Binder edits against a DUF1307 protein from Erysipelotrichaceae

The binder covered a varied surface on this DUF1307 domain-containing protein: strands bearing hydrophobic side chains, an acidic loop, neighboring helices and part of the N-terminal segment. The binder itself was a helical miniprotein of 69 residues. All structures and changes in binding were computed, not measured.

Target sequence: MRKLTYGLVVLVLLVSGCQSKTKSTTVCTIAQDEMKVTLTLDAEGDTITKLTQQATTDLQTSFDQGLLNEDSVKQSADAVKEKLSKLKGASYKYTLKKTTLDETSVFDLTKADIDELIDAKILEIEGSTEKGLSLKKSVANYKEQGLTCKTK

Starting binder: MKDYESFKKELEDLFKRAGGKKKKKLEPLYDYILDRLIYYFDKSKSSKFIANFYLDRFISIFEFLLNEN

Structure prediction before any mutation:
Amino acid sequence: MRKLTYGLVVLVLLVSGCQSKTKSTTVCTIAQDEMKVTLTLDAEGDTITKLTQQATTDLQTSFDQGLLNEDSVKQSADAVKEKLSKLKGASYKYTLKKTTLDETSVFDLTKADIDELIDAKILEIEGSTEKGLSLKKSVANYKEQGLTCKTK
Amino acid sequence: MKDYESFKKELEDLFKRAGGKKKKKLEPLYDYILDRLIYYFDKSKSSKFIANFYLDRFISIFEFLLNEN
């Protein structure tokens, strides 16, 4: 069985139950070398309802060395778009300007099948999915990994 | 999150499946990704988050190129 692997970072979200209905948006950012990643977590209380991943990658070195080109990058990204289009609540888009690749992935967790996303290697979680994904635990994990997080 | 050995095995297994002309054509990209794997898992340089993001993306591109007609 052939299966296309997609280049999305496996996001570690931690499970928790929460009764609060207060809406919030938390933005976590990390940048290193040729990459910048921004995670936007929309939540109701402690339950994450939407995850948006935005990534900017400078491919200048790989293009200069002839390892990748515009066509190979676009064809690979189109395959990722096709794969995510088959997953409930998931979407993907990209732009490539010269050697800068910008990607946006959106996961509406109120529509998604969480087990489907785990099986697709998009989400990595600790614990049971029965009570949703915890904002507090996930933000703590991202901060531990070096992201800077701010709640709006 | 994958560690160094998991990424290395994934990359090596993909490359071993490559045959003939395609293996020769993609060897420079394989070598490049292997070098970036070593770079990003050097404890003094990168978070595990950045390493995973980068390597998942590049290995995905590598696998796609191995499988295209």

Each mutant was made from the template, meaning the best design so far, and compared with it. Residues belong to the binder unless marked as the target's.

Mutant 1. The predicted outcome of Phe49 to Ile, Asn52 to Thr, Leu65 to Ile and Glu68 to Asn was essentially no change. In helix 3, Ile49 lost target Ile30, Val37 and Leu39 but gained target Gln145, while Thr52 settled against target Val9. Gains may have offset losses, and the starting design remained the template.

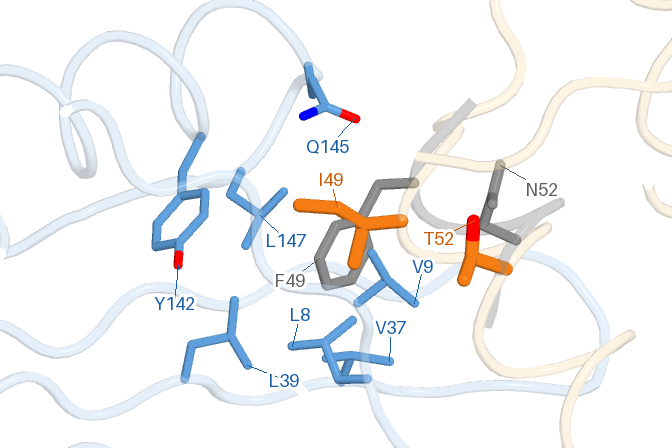
Phe49 to Ile and Asn52 to Thr, old side chains gray and new ones orange, with target Val9, Tyr142, Gln145 and Leu147 in blue. These views use one predicted model apiece and draw its polar contacts as dashes; the text counts only contacts that most of the models share.

Mutant 2. Predicted binding after Ile61 to Asp was reduced. This helix 3 isoleucine had rested against target Leu68 and Ser76. Aspartate still met the leucine and hydrogen-bonded to the serine, but that probably did not repay the cost of drawing a charge away from water.

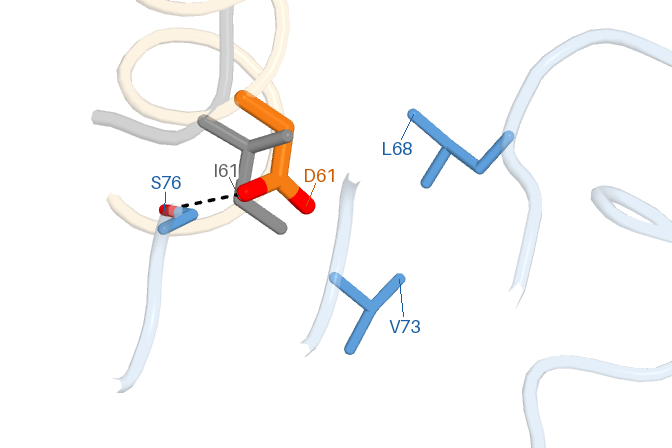
Ile61 to Asp, with target Leu68, Val73 and Ser76.

Mutant 3. With Ile50 to Gly, Phe53 to Tyr, Arg57 to Ile and Asn67 to Glu, all in helix 3, modelled binding weakened. Gly50 gave up packing against target Ile30 and Gln32. Ile57 lost the salt bridge to target Glu103, although Tyr53 hydrogen-bonded to that glutamate. Either loss could have contributed.

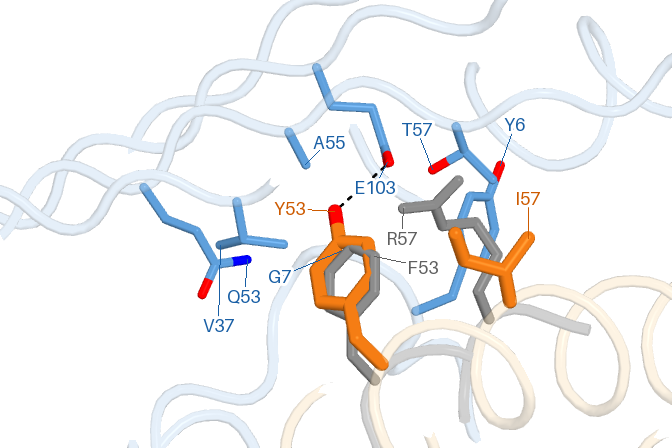
Phe53 to Tyr and Arg57 to Ile, with target Val37, Thr57 and Glu103.

Mutant 4. The computed outcome of Lys45 to Glu for engagement of the target was a loss. This residue, in the loop before helix 3, lost its backbone hydrogen bond to target Gln32, and Phe49 left target Val37 and Leu39. Reversing the charge near the target's acidic loop may have shifted the binder.

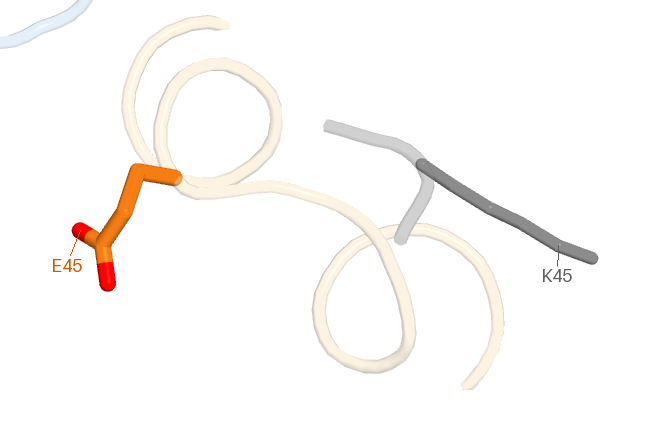
Lys45 to Glu, with the old binder laid onto the new pose.

Mutant 5. Expected binding after Ser46 to Pro, Ile50 to Gly, Asp56 to Lys and Phe64 to Lys was lower. Lys56 gained a salt bridge to target Glu124, but Gly50 lost target Ile30, and Lys64 lost target Ser76 and Ala79. The lost packing may have outweighed the new charge pair.

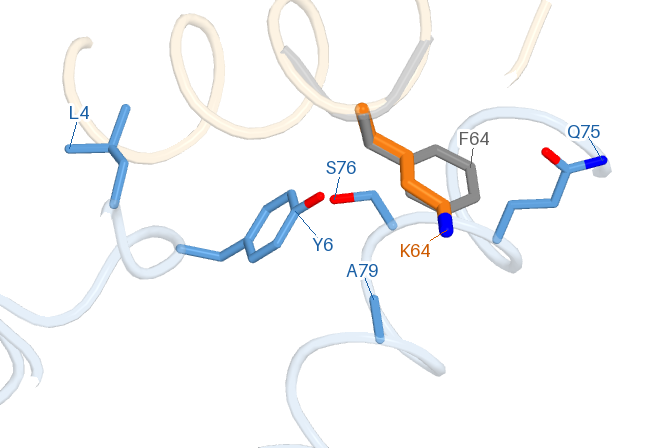
Phe64 to Lys, with target Gln75, Ser76 and Ala79.

Mutant 6. With Leu29 to Val, Arg36 to Thr, Glu63 to Ala and Phe64 to Leu, predicted binding weakened sharply. In helix 2, Thr36 could not keep the salt bridge to target Glu34. In helix 3, Ala63 let go of target Thr5 and Leu64 fell short of target Ala79. No single edit could be blamed.

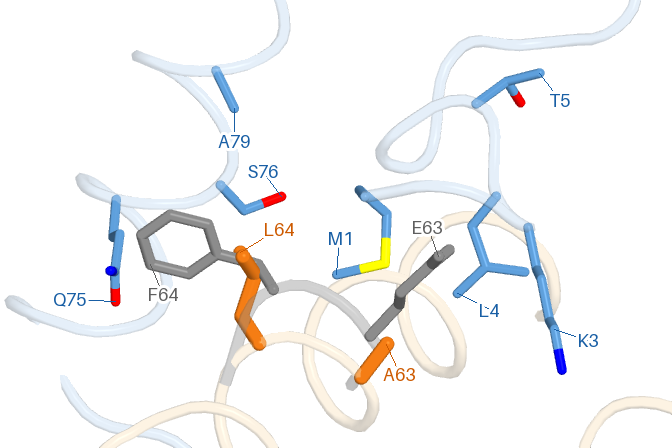
Phe64 to Leu and Glu63 to Ala, with target Thr5, Gln75, Ser76 and Ala79.

Mutant 7. The modelled outcome of Ser46 to Ile was little change. This loop residue traded a hydrogen bond to target Gln32 for packing against target Gln32 and Asp33. Arg36 and Tyr40 lost their bonds to target Glu34, but new hydrogen bonds nearby perhaps compensated.

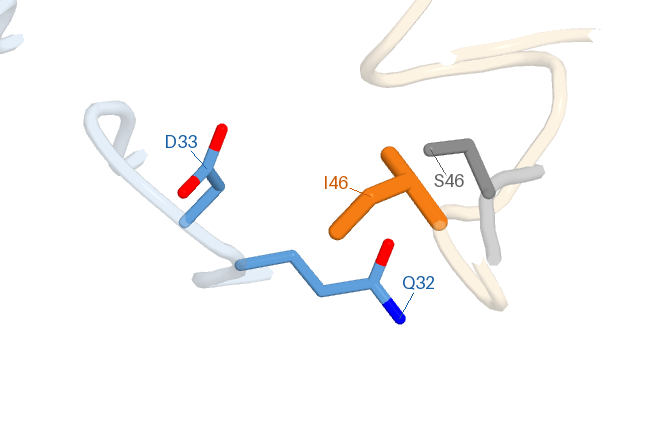
Ser46 to Ile, with target Gln32 and Asp33.

Mutant 8. Predicted binding after Lys48 to Leu was about the same. The lysine, early in helix 3, had only grazed target Gln145, and leucine found no lasting partner, so little seemed to be at stake. The template was still the starting design.

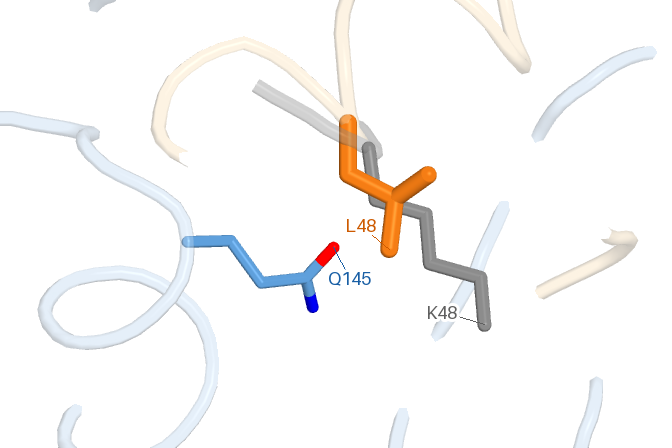
Lys48 to Leu, with target Gln145.

Mutant 9. With Phe58 to Gln, computed binding improved. The helix 3 ring had lain against target Leu59 and Leu68, whereas glutamine merely brushed target Thr57 and Leu59. The contacts did not explain the gain. This mutant became the template, carrying Gln58 forward.

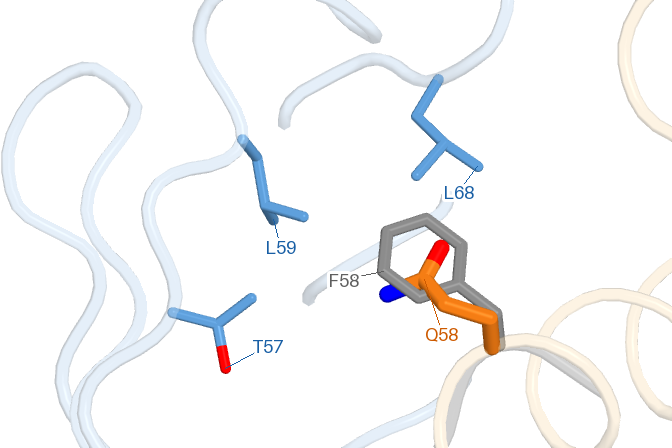
Phe58 to Gln, with target Thr57, Leu59 and Leu68.

Mutant 10. The predicted outcome of Lys45 to Glu on this template was no real change. Both side chains only skimmed target Gln32. Unlike in mutant 4, position 45 had no backbone hydrogen bond to lose, which may explain why the same edit fared differently.

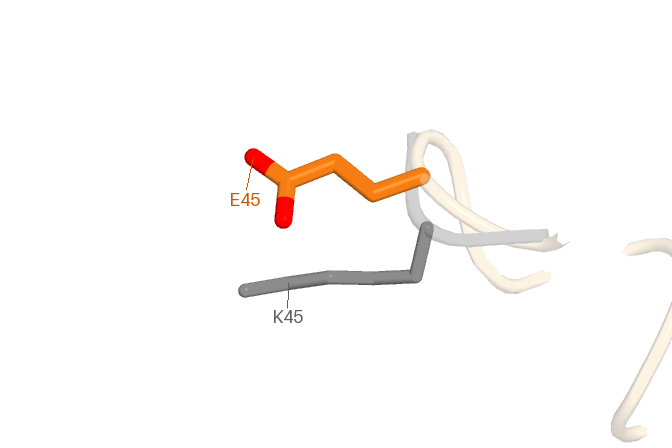
Lys45 to Glu, with no target residue close enough to draw.

Mutant 11. Modelled binding after Ser46 to Gln, Arg57 to Lys, Phe64 to Tyr and Leu65 to Tyr was greatly reduced. Gln46 and Lys57 preserved the bonds to target Gln32 and Glu103, respectively. Both tyrosines gained hydrogen bonds, but Tyr64 lost its packing against target Ser76 and Ala79, a plausible contributor to the drop.

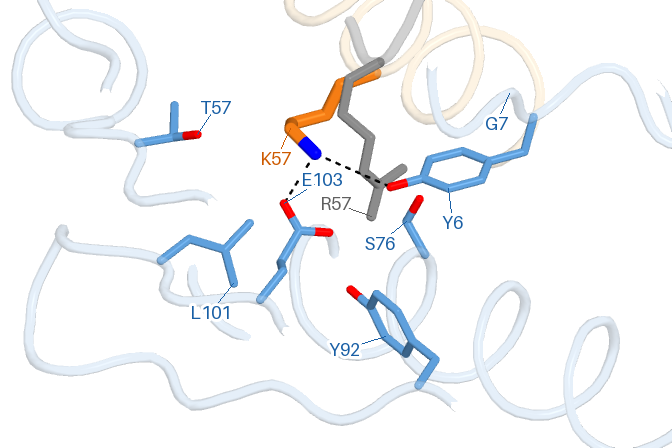
Arg57 to Lys, with target Thr57, Ser76 and Glu103.

Mutant 12. With Tyr40 to Thr, predicted binding weakened severely. The helix 2 tyrosine had leaned on target Gln32 and Glu34 and hydrogen-bonded to the latter. Threonine made no stable contact, and neighboring Tyr39 lost target Asp33. The ring's reach probably helped hold this helix against the acidic loop.

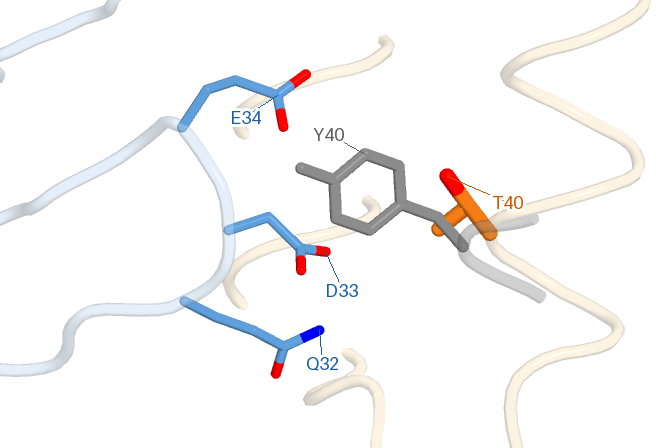
Tyr40 to Thr, with target Gln32, Asp33 and Glu34.

Mutant 13. The computed outcome of Tyr32 to Leu, Arg36 to Glu, Phe49 to Trp and Ser60 to Ile was a large loss. Trp49 kept the phenylalanine's partners, but Leu32 lost target Thr61, and Ile60 lost a hydrogen bond to the backbone of target Thr5. Glu36 forfeited the salt bridge to target Glu34 and may have been repelled by it.

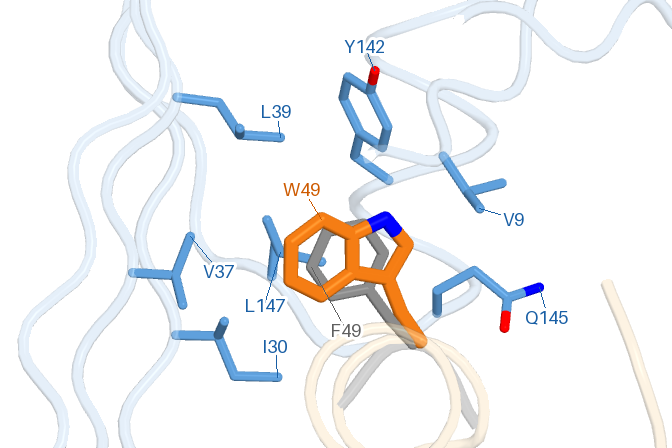
Phe49 to Trp, with target Ile30, Val37, Leu39 and Tyr142.

Mutant 14. Predicted binding after Tyr39 to Asn, Lys45 to Arg, Phe49 to Trp and Asp56 to Glu improved. Asn39 kept a hydrogen bond to target Asp33, which gained salt bridges from Arg45 and Arg36. Trp49 stayed on the hydrophobic patch, and the longer Glu56 reached target Val10. Better charge pairing may have helped, though no edit was isolated. All four entered the new template.

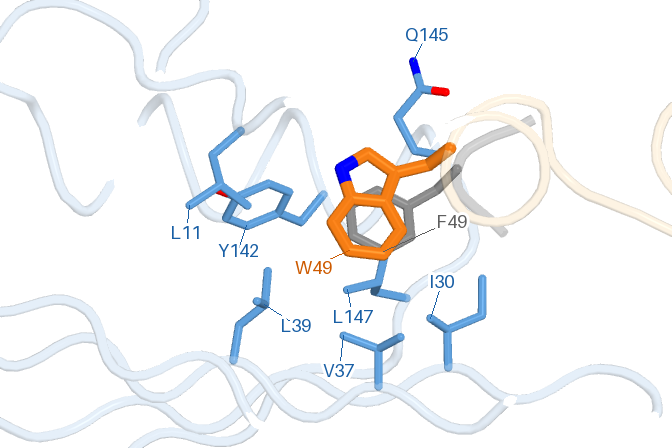
Phe49 to Trp, with target Ile30, Val37, Leu39 and Leu147.

Mutant 15. With Arg36 to His, Trp49 to Phe, Glu56 to Ile and Glu63 to Tyr, expected binding fell steeply. Phe49 retained the tryptophan's partners, while Ile56 moved from target Gly7 and Val10 to target Leu8. His36, shorter than arginine and mostly uncharged, lost the salt bridges to target Asp33 and Glu34, possibly loosening the hold on that loop.

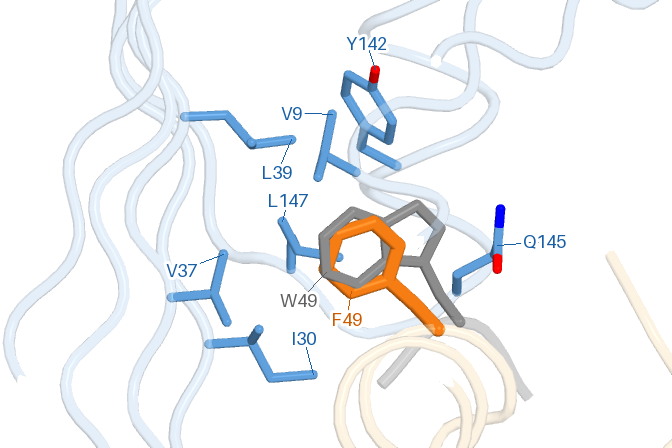
Trp49 to Phe, with target Ile30, Val37, Leu39 and Gln145.

Mutant 16. The predicted outcome of Leu29 to Phe, Asn39 to Ile, Ile61 to Lys and Phe64 to Lys was a heavy loss. In the template, Leu29 had met target Leu67, Asn39 the acidic loop, and Phe64 the helix around target Ser76. The mutant could not be placed reliably on the target, so its contacts offered no explanation.

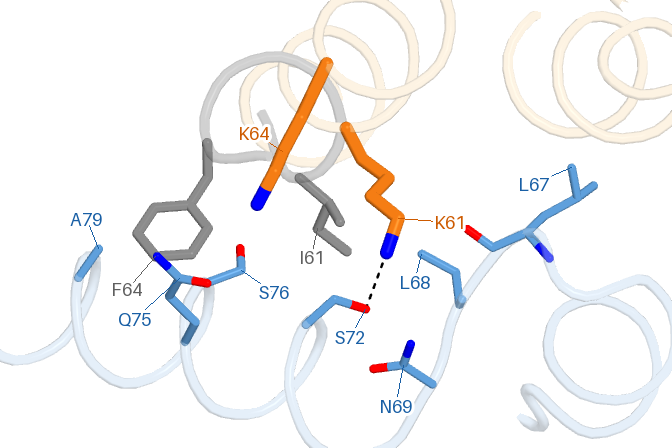
Ile61 to Lys and Phe64 to Lys, with target Leu68, Gln75, Ser76 and Ala79.

Mutant 17. Computed binding after Phe15 to Tyr was essentially unchanged. Neither ring at this helix 1 position had a lasting contact with the target, so the added hydroxyl presumably had nothing to engage.

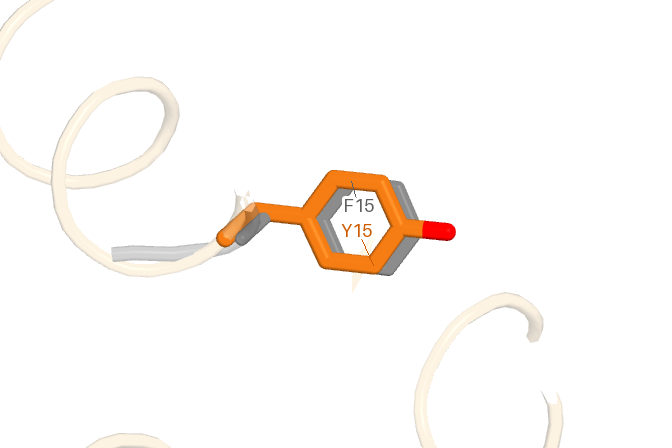
Phe15 to Tyr, with no target residue close enough to draw.

Mutant 18. With Lys48 to Arg, predicted binding held steady. The faint contact with target Gln145 disappeared, as it had with leucine, again suggesting a peripheral position. The template was kept.

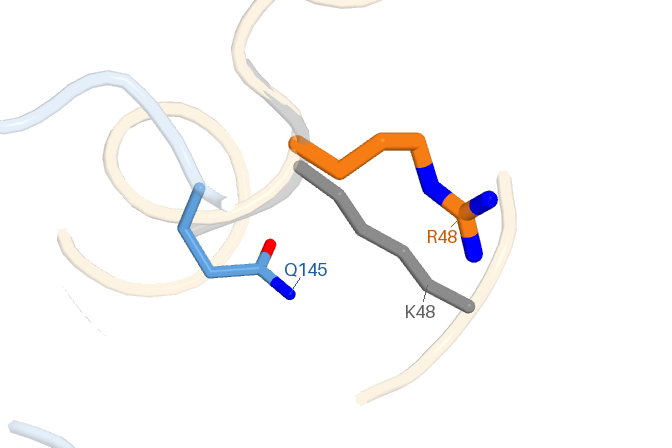
Lys48 to Arg, with target Gln145.

The best design overall was mutant 14, carrying Tyr39 to Asn, Lys45 to Arg, Phe49 to Trp, Asp56 to Glu and the earlier Phe58 to Gln. Its interface was confidently modelled, and its predicted binding was far better than the starting design's.

Final binder: MKDYESFKKELEDLFKRAGGKKKKKLEPLYDYILDRLINYFDKSRSSKWIANFYLERQISIFEFLLNEN

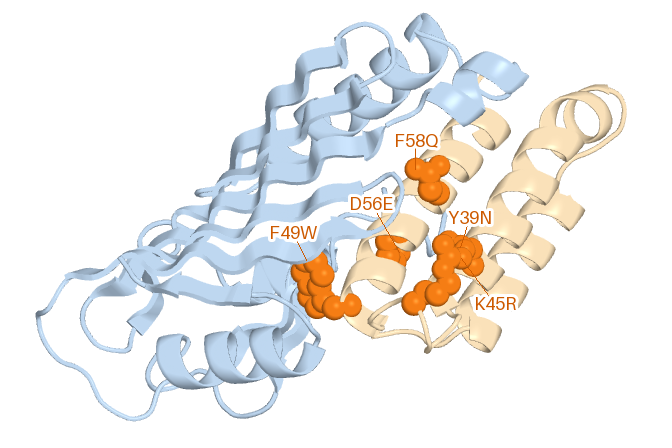
The whole final complex, with the target pale blue, the binder pale orange and side chains that differ from the start as orange spheres.

At the target's Gln32, Asp33 and Glu34, the predictions favored long side chains offering hydrogen bonds or positive charge. Tyr40 had the clearest support, from a single edit, while Arg36 and Arg45 were supported only by combined edits. Along helix 3, the predictions favored Trp or Phe at position 49, Ile50 and Phe53 against the target's strands, Arg57 near target Glu103, and Phe64 against the target helix, although none was tested alone. Glutamine was preferred to phenylalanine at position 58, and positions 15 and 48 tolerated the edits tried. The predictions argued against threonine at position 40 and aspartate at 61 and, less certainly, against glutamate at 45, glycine at 50, or replacing Arg36 or Phe64.